Substitutions in a minibinder against a DUF1801 domain-containing protein

The target is a DUF1801 domain-containing protein from a Flavobacteriales bacterium.

Target sequence: MTNNATTANAYYASLPEERRDALITIRERIAHIWPEIKEDMLYHMPTFHLNGRPLCAIASQKHFMALYVMPYDLLDAFKNDLKVQDHGRSCIRFKRLDAAMLGLLDRIVRFTGAQQDESTITEVKDPIRHSSKRVLSA

Starting binder sequence: EEFSEEVIKEIEKILTEMGVSPEKIREILEDVDDINSLYFVMYNYREKFNFSEEDVEDLLKRIEKALQ

Here is the predicted structure of the unmutated complex.
């Protein structure tokens, strides 16, 4: 049965204690890494936004917890760390939040936010960048 | 909650109709666990795969109906 929570706090409160404690620990770490992070329920699960863009989301599923990350190929940079981990191209699935898992998630969350930050730091204002992909043409 | 094999096959069918290659369909499906992650995945992949908003909305609506 899908969780019907409309706020992140209601989502966490609806979980069994172990799952709630784990996801709140992850939430607190994300906010520590990125103090400007904003949280909502965009995908019906706690979703974290940095600089107005979705960065990642967390969920408690029936058999596991998961971190879902943007962009879709972010985890390619973590190929070696994920060799024995249940994962897709943009998600990591885990049954427990031990210190090693929290450390890996910390590094991933830092990395995905830093990728956004690089584009805002500076730089050369590339005239071609404004031409976007034109994917919206009818 | 987790998608049945029938629902996964329906997602694969719709992605094929949208022109997505079998290799990319496999990658998309590796990230999909339930309806919520499907929403996340379809929007996460939209820009890179040039999915129209209409195709994404049609897929999501068809799968939501299949779950009822």
């Amino acid at each position: 049965m899908t969780n019907n929570a409309t706020t992140a706090n209601a989502y966490y409160a609806s979980l069994p204690e172990e799952r709630r404690d784990a996801l709140i620990t992850i939430r607190e770490r994300i906010a520590h890494i990125w103090p400007e992070i904003k949280e909502d329920m965009l995908y019906h699960m706690p979703t974290f936004h940095l600089n107005g863009r979705p960065l990642c989301a967390i969920a408690s599923q029936k058999h596991f917890m998961a971190l879902y990350v943007m962009p879709y190929d972010l985890l390619d940079a973590f190929k070696n760390d994920l060799k024995v981990q249940d994962h897709g191209r943009s998600c990591i699935r885990f049954k427990r939040l031990d210190a090693a898992m929290l450390g890996l998630l910390d590094r991933i969350v830092r990395f995905t936010g830093a990728q956004q930050d690089e584009s805002t730091i500076t730089e050369v204002k590339d005239p071609i960048r404004h031409s976007s992909k034109r994917v919206l043409s009818a | 909650e987790e998608f049945s094999e029938e629902v996964i096959k329906e997602i694969e069918k719709i992605l094929t109709e949208m022109g997505v290659s079998p290799e990319k369909i496999r990658e998309i499906l590796e990230d999909v666990d339930d309806i919520n992650s499907l929403y996340f995945v379809m929007y996460n992949y939209r820009e890179k795969f040039n999915f129209s908003e209409e195709d994404v909305e049609d897929l999501l609506k068809r799968i939501e109906k299949a779950l009822q």

All structures and binding effects described here are predicted by computation, and none has been measured in a laboratory.

Is N36→T, in the binder's third helix, a good or a bad idea for binding? A bad idea: predicted binding drops sharply. Asparagine rests against target H44, whereas threonine meets target M45. The binder shifts, its D33 loses a hydrogen bond to target Y68, and its D31 leaves target G88 and C91. A branched side chain may fit this spot poorly. The starting design remains the template, the best design so far, on which each step builds.

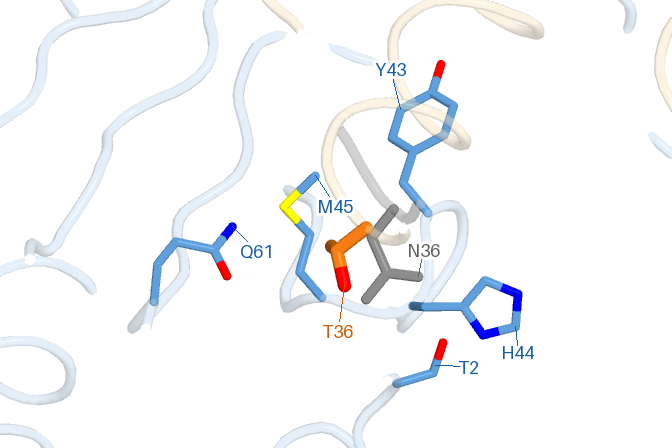
N36→T near target Y43, H44 and M45, with the old side chain gray, the new one orange and target residues blue. Here and below, any dashes link polar atoms that lie close in one sampled model; the text counts only contacts that most of the models share.

How does the E1→M variant fare: does binding climb, drop or hold? It is predicted to drop steeply. The glutamate at the binder's tip only grazes target M1 and T2, and methionine finds no lasting partner. The binder shifts, again loosening its D31 and D33 contacts. So faint an original contact does not explain so large a loss, and the template keeps E1.

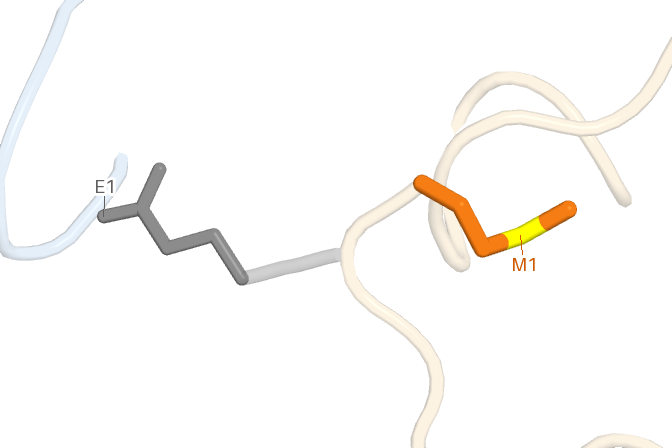
E1→M, with the old binder laid onto the new pose and no target residue close enough to draw.

Weaker or stronger: the binder with D31→Y/D34→E? Much weaker, by prediction. In the template, D31 of the second helix nestles against the target stretch from G88 to C91, hydrogen bonding to the backbone of R89 and S90 and to the S90 side chain. Binder D34, in a loop, just brushes target Q61. The variant cannot be placed reliably on the target and is dropped. Tyrosine may be too bulky for the aspartate's niche, but this step cannot separate the substitutions.

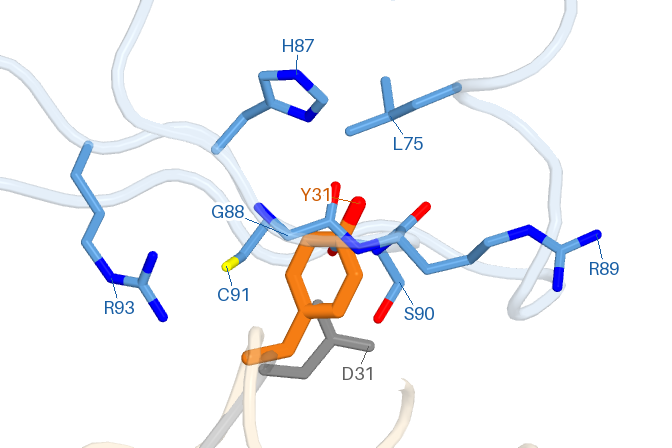
D31→Y, with the variant laid onto the earlier pose, beside target H87 to C91 and R93.

Can you explain what Y45→K does to binding? It impairs predicted binding. The tyrosine, in the third helix, lies against target Y72, while lysine makes no stable contact. The binder moves, gaining contacts with target Y68 and Y43 but losing the salt bridge from its E27 to target R89. An aromatic ring probably partners Y72 better than a flexible, charged chain does, and Y45 stays.

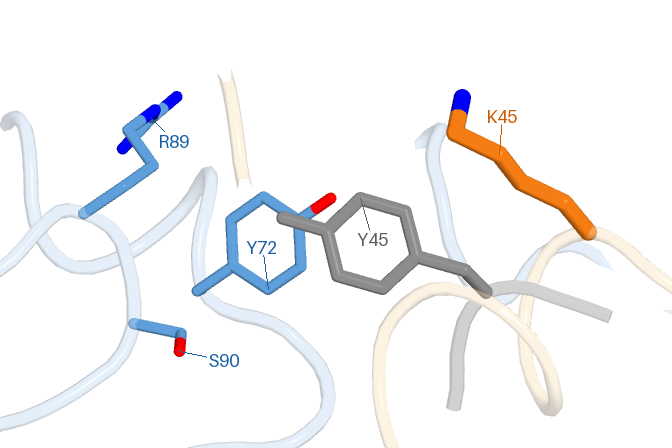
Y45→K beside target Y72, R89 and S90.

What does F49→Y do to the strength of the complex? Nothing notable in the prediction. The third-helix phenylalanine touches target Y72, and tyrosine gives up that contact. As the binder shifts, its D31 picks up Y72 and its E27 loses the salt bridge to target R89. Gains and losses may roughly cancel. The template is unchanged.

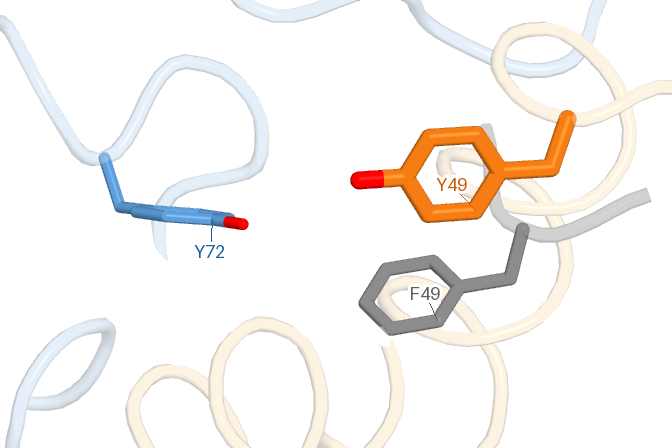
F49→Y beside target Y72.

Is E1→L a good or a bad idea for binding? A bad idea, since computed binding falls. Leucine loses the light touch on target M1 and T2, and the shifted binder gives up its E27 salt bridge and part of its D31 packing. Together with the methionine result, this suggests that a hydrophobic residue suits the binder's tip poorly, though the local contacts do not show why. Leucine is not kept.

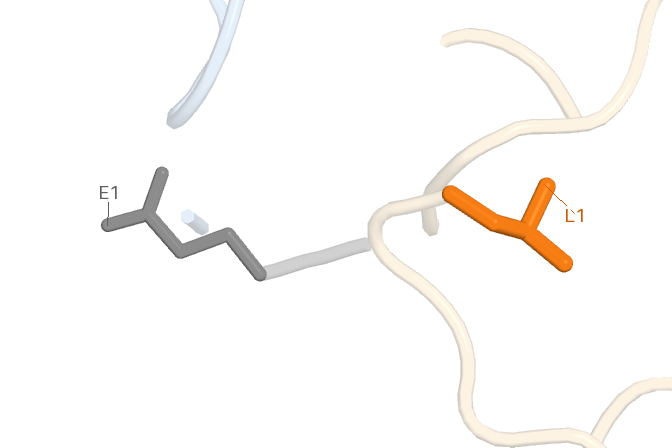
E1→L, with the old binder laid onto the new pose and no target residue within drawing range.

How should we judge D31→S: does binding climb, drop or hold? It drops heavily in the model. Serine abandons the target's G88 to C91 stretch and instead touches and hydrogen bonds to target Y72, with the binder in a different pose. Being small and polar is apparently not enough here; the aspartate's carboxylate probably anchors the binder to that loop. D31 stays.

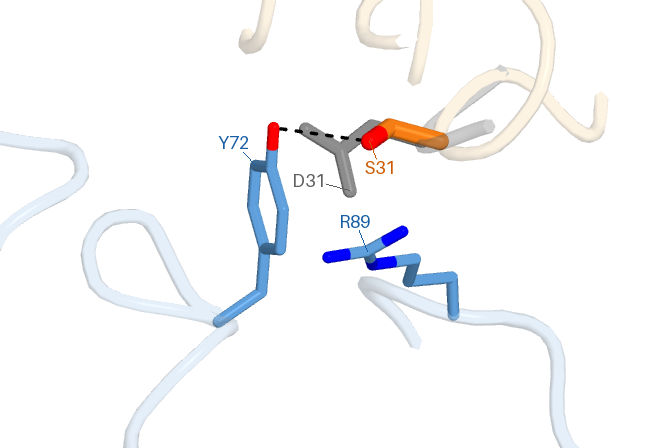
D31→S near target Y72 and R89, with the old binder laid onto the new pose.

Is binding weaker or stronger with D34→N? Stronger, according to the prediction. The loop aspartate hardly reaches target Q61, but asparagine forms a hydrogen bond with it. An amide can both donate and accept hydrogen bonds, which may make it the better partner for glutamine. The pose adjusts, bringing binder N44 against target P71 and taking binder F49 off target Y72. This variant becomes the template.

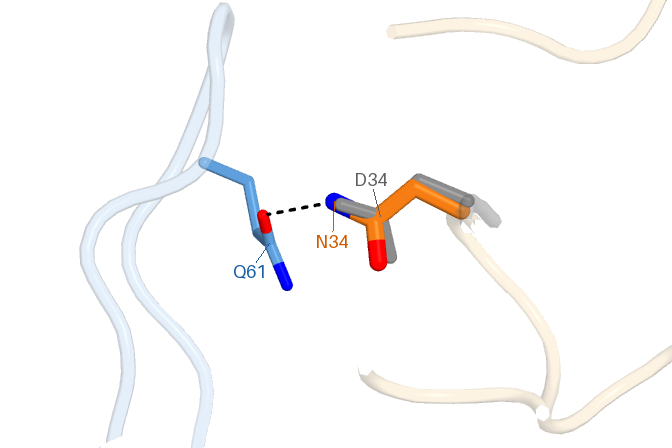
D34→N beside target Q61, with the old binder laid onto the new pose.

How does N36→P affect binding? It severely impairs modelled binding. Proline still touches target H44, but the binder shifts and its D31 slips off target G88 and C91, despite new hydrogen bonds elsewhere. Proline restricts the backbone and, like threonine, lacks the side-chain amide, so asparagine may help set how the third helix sits. The template keeps N36.

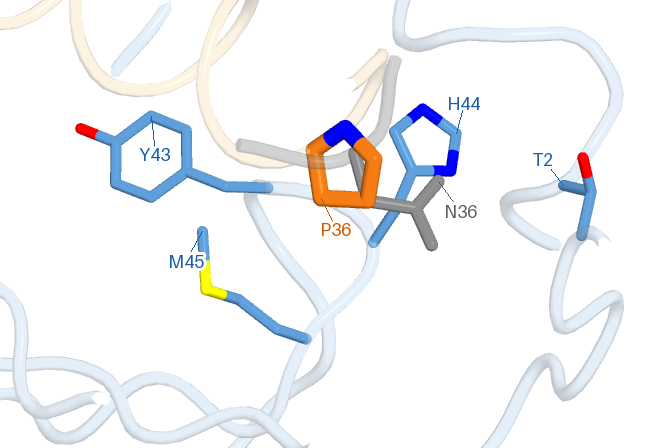
N36→P near target T2, Y43, H44 and M45.

What does R26→F do to the strength of the complex? Its predicted strength stays about the same. Neither arginine nor phenylalanine at this second-helix position holds a contact with the target. That probably explains why such a large chemical change matters little, even though the pose moves. It is not carried forward.

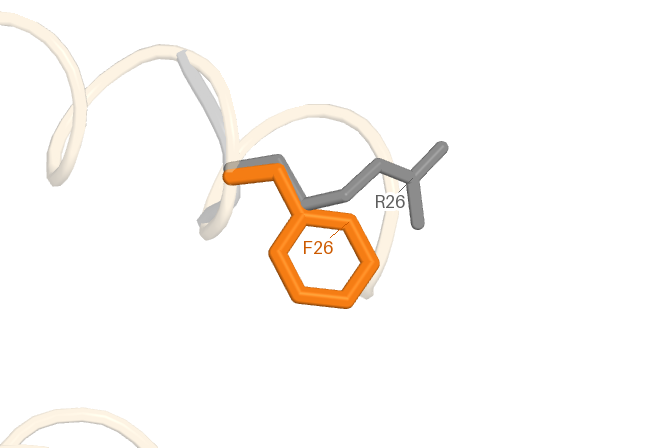
R26→F, with the old binder laid onto the new pose and no target residue near enough to show.

Y39→R: good idea or bad idea for binding? A good idea, as predicted affinity rises. The third-helix tyrosine only skims target Y43, whereas arginine settles against it. Arginine's long chain and flat, charged end suit an aromatic ring, which may account for the gain. In the shifted pose, binder N36 also hydrogen bonds to the backbone of target H44. R39 joins N34 in the template.

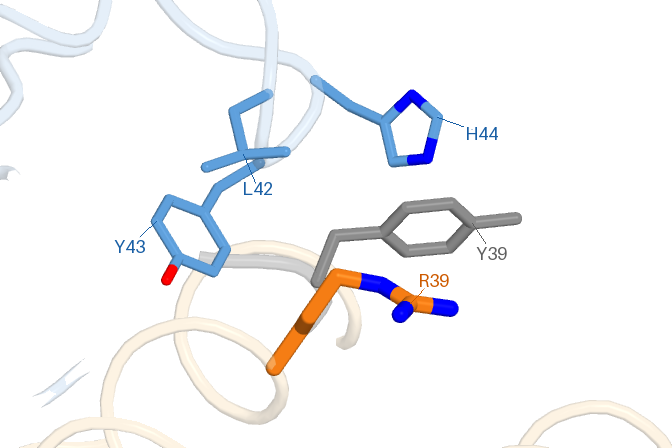
Y39→R beside target L42, Y43 and H44.

What is the verdict on F40→M: does binding climb, drop or hold? It is computed to drop. From the third helix, F40 fills a largely hydrophobic patch formed by target Y43, M45, C56, A57, Y68, V69 and M70. Methionine reaches only Y43, Y68 and M70. Although also hydrophobic, its slim chain seems unable to fill the space as the ring does. F40 is retained.

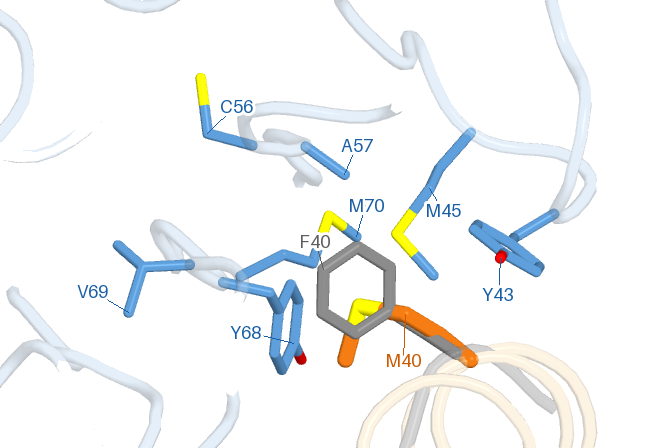
F40→M among target Y43, M45, C56, A57, Y68, V69 and M70.

Weaker or stronger: the binder with F40→Y/K48→R? Weaker, the model predicts. Tyrosine adds hydrogen bonds to target V69 and S90 but loses phenylalanine's contact with target M45, C56 and A57. Farther along the third helix, arginine behaves like the lysine it replaces, touching target Y72 and lying near the similarly charged target R89. The new bonds may not repay the lost packing, but neither substitution is tested alone. Both are left behind.

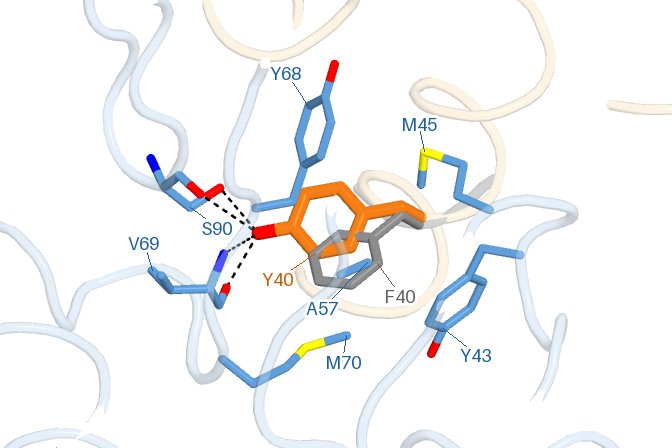
F40→Y among target Y43, M45, A57, Y68, V69, M70 and S90.

Can you explain what E1→Q/E30→R does to binding? It enhances predicted binding. In the second helix, arginine keeps the glutamate's backbone hydrogen bond to target R93, adds a hydrogen bond to the backbone of target H87 and leans on target G88. At the binder's tip, glutamine sheds faint contacts with target M1, T2 and K62. Arginine's reach is a plausible cause, although the gain can only be credited to the pair. Both enter the template.

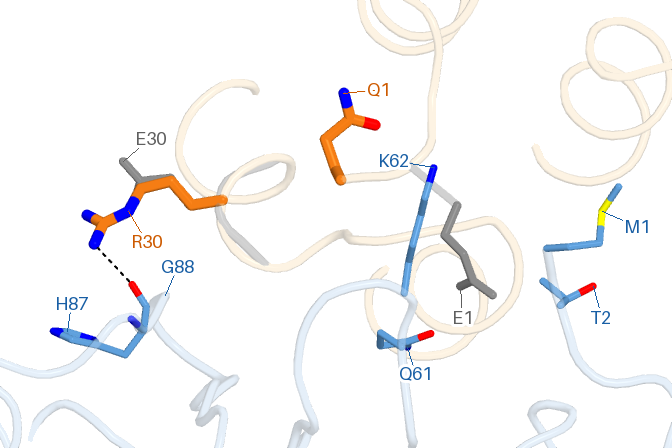
E1→Q/E30→R with target M1, T2, Q61, K62, H87 and G88.

What does E2→D do to the strength of the complex? Nothing notable is predicted. In the binder's opening loop, E2 lies against target K62 and hydrogen bonds to the backbone of target M1 and K62. The shorter aspartate scarcely reaches either, which suggests that these peripheral bonds contribute little. The template keeps E2.

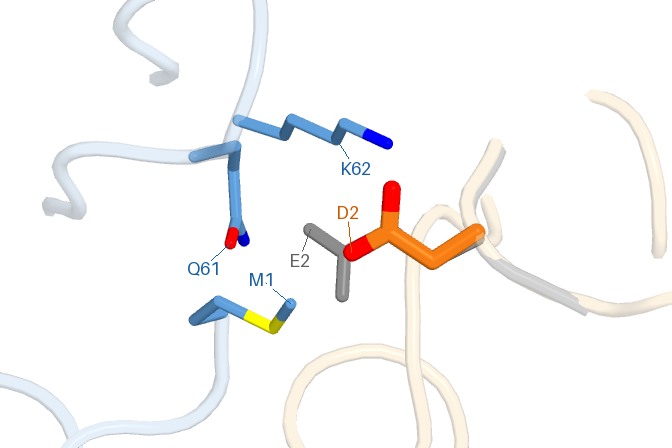
E2→D near target M1, Q61 and K62.

Is D31→Y/Y45→W a good or a bad idea for binding? A bad idea: expected binding falls a long way. The template's D31 grips the target loop around S90 and its Y45 rests on target Y72, but the variant yields no trustworthy pose to compare. The result echoes the earlier pair containing D31→Y, which points to the lost aspartate and leaves tryptophan's own effect unknown. Neither is adopted.

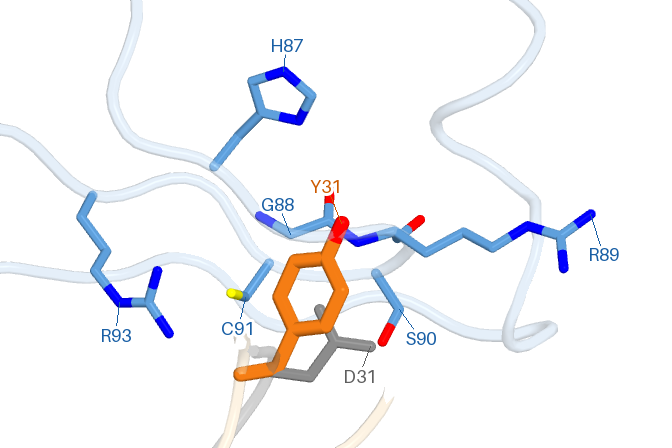
D31→Y, with the variant laid onto the earlier pose, near target H87 to C91 and R93.

How does the N44→T variant fare: does binding climb, drop or hold? It drops in the prediction. This third-helix asparagine hydrogen bonds to the backbone of target V69 and Y72 and lies along M70, P71 and Y72. Threonine keeps its hold on M70 and Y72 but loses the V69 bond and the P71 contact. Its hydroxyl probably cannot span the backbone as the amide does, and N44 stays.

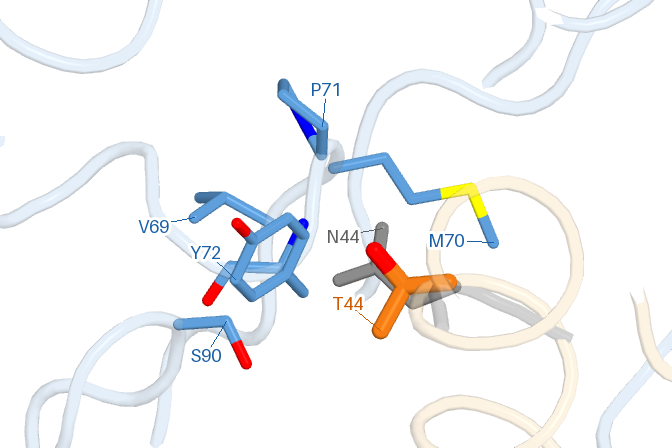
N44→T beside target V69, M70, P71 and Y72, with the old binder laid onto the new pose.

Is binding weaker or stronger with E2→Q? Neither; predicted binding holds steady. Glutamine loses the glutamate's hydrogen bonds to target M1 and K62 and makes no persistent contact of its own. As with aspartate, the loss appears to cost little, and the template is unchanged.

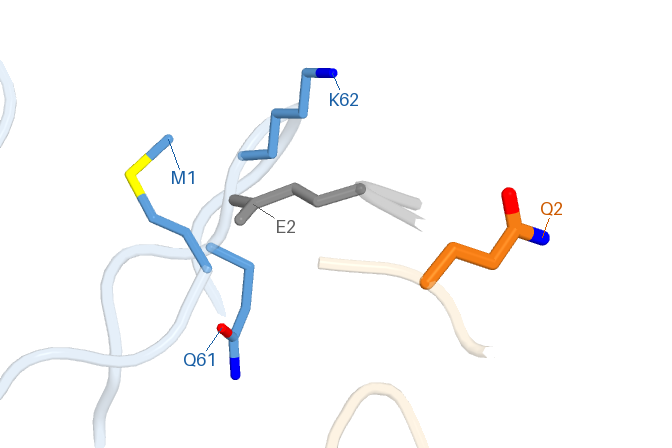
E2→Q near target M1, Q61 and K62.

Which design comes out best overall? The one carrying E1→Q/E30→R/D34→N/Y39→R. It is predicted to bind far better than the starting design, and its interface is modelled with confidence.

Final binder sequence: QEFSEEVIKEIEKILTEMGVSPEKIREILRDVDNINSLRFVMYNYREKFNFSEEDVEDLLKRIEKALQ

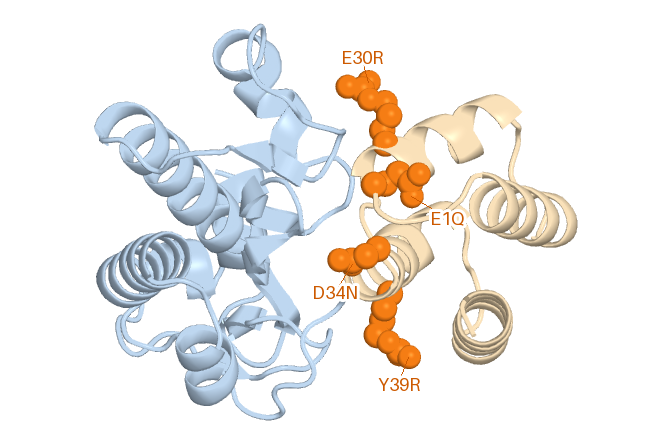
The whole final complex, with the target pale blue, the binder pale orange and side chains that differ from the start as orange spheres.

So what does this target want from a binder? The predictions favor an aromatic center flanked by closely fitted polar groups. On the binder, that means phenylalanine at 40 for the patch around target M45 and Y68, aspartate at 31 for the target loop at R89 and S90, asparagine at 44 for the backbone of target V69 and Y72, and tyrosine at 45 against target Y72. Asparagine is preferred at 36, beside target H44. Binder E27 and D33 form salt bridges with target R89 and R93, respectively, though neither is varied here.

Around this core, the predictions favor an amide at binder position 34 facing target Q61 and arginine at 39 against target Y43. They also favor arginine at 30, reaching target H87 and G88, in combination with glutamine at 1. Binder positions 2, 26 and 49 tolerate the substitutions tried. The predictions argue against serine or, probably, a bulky ring at 31, threonine or proline at 36, methionine at 40, F40→Y paired with K48→R, threonine at 44, lysine at 45, and methionine or leucine at the binder's tip.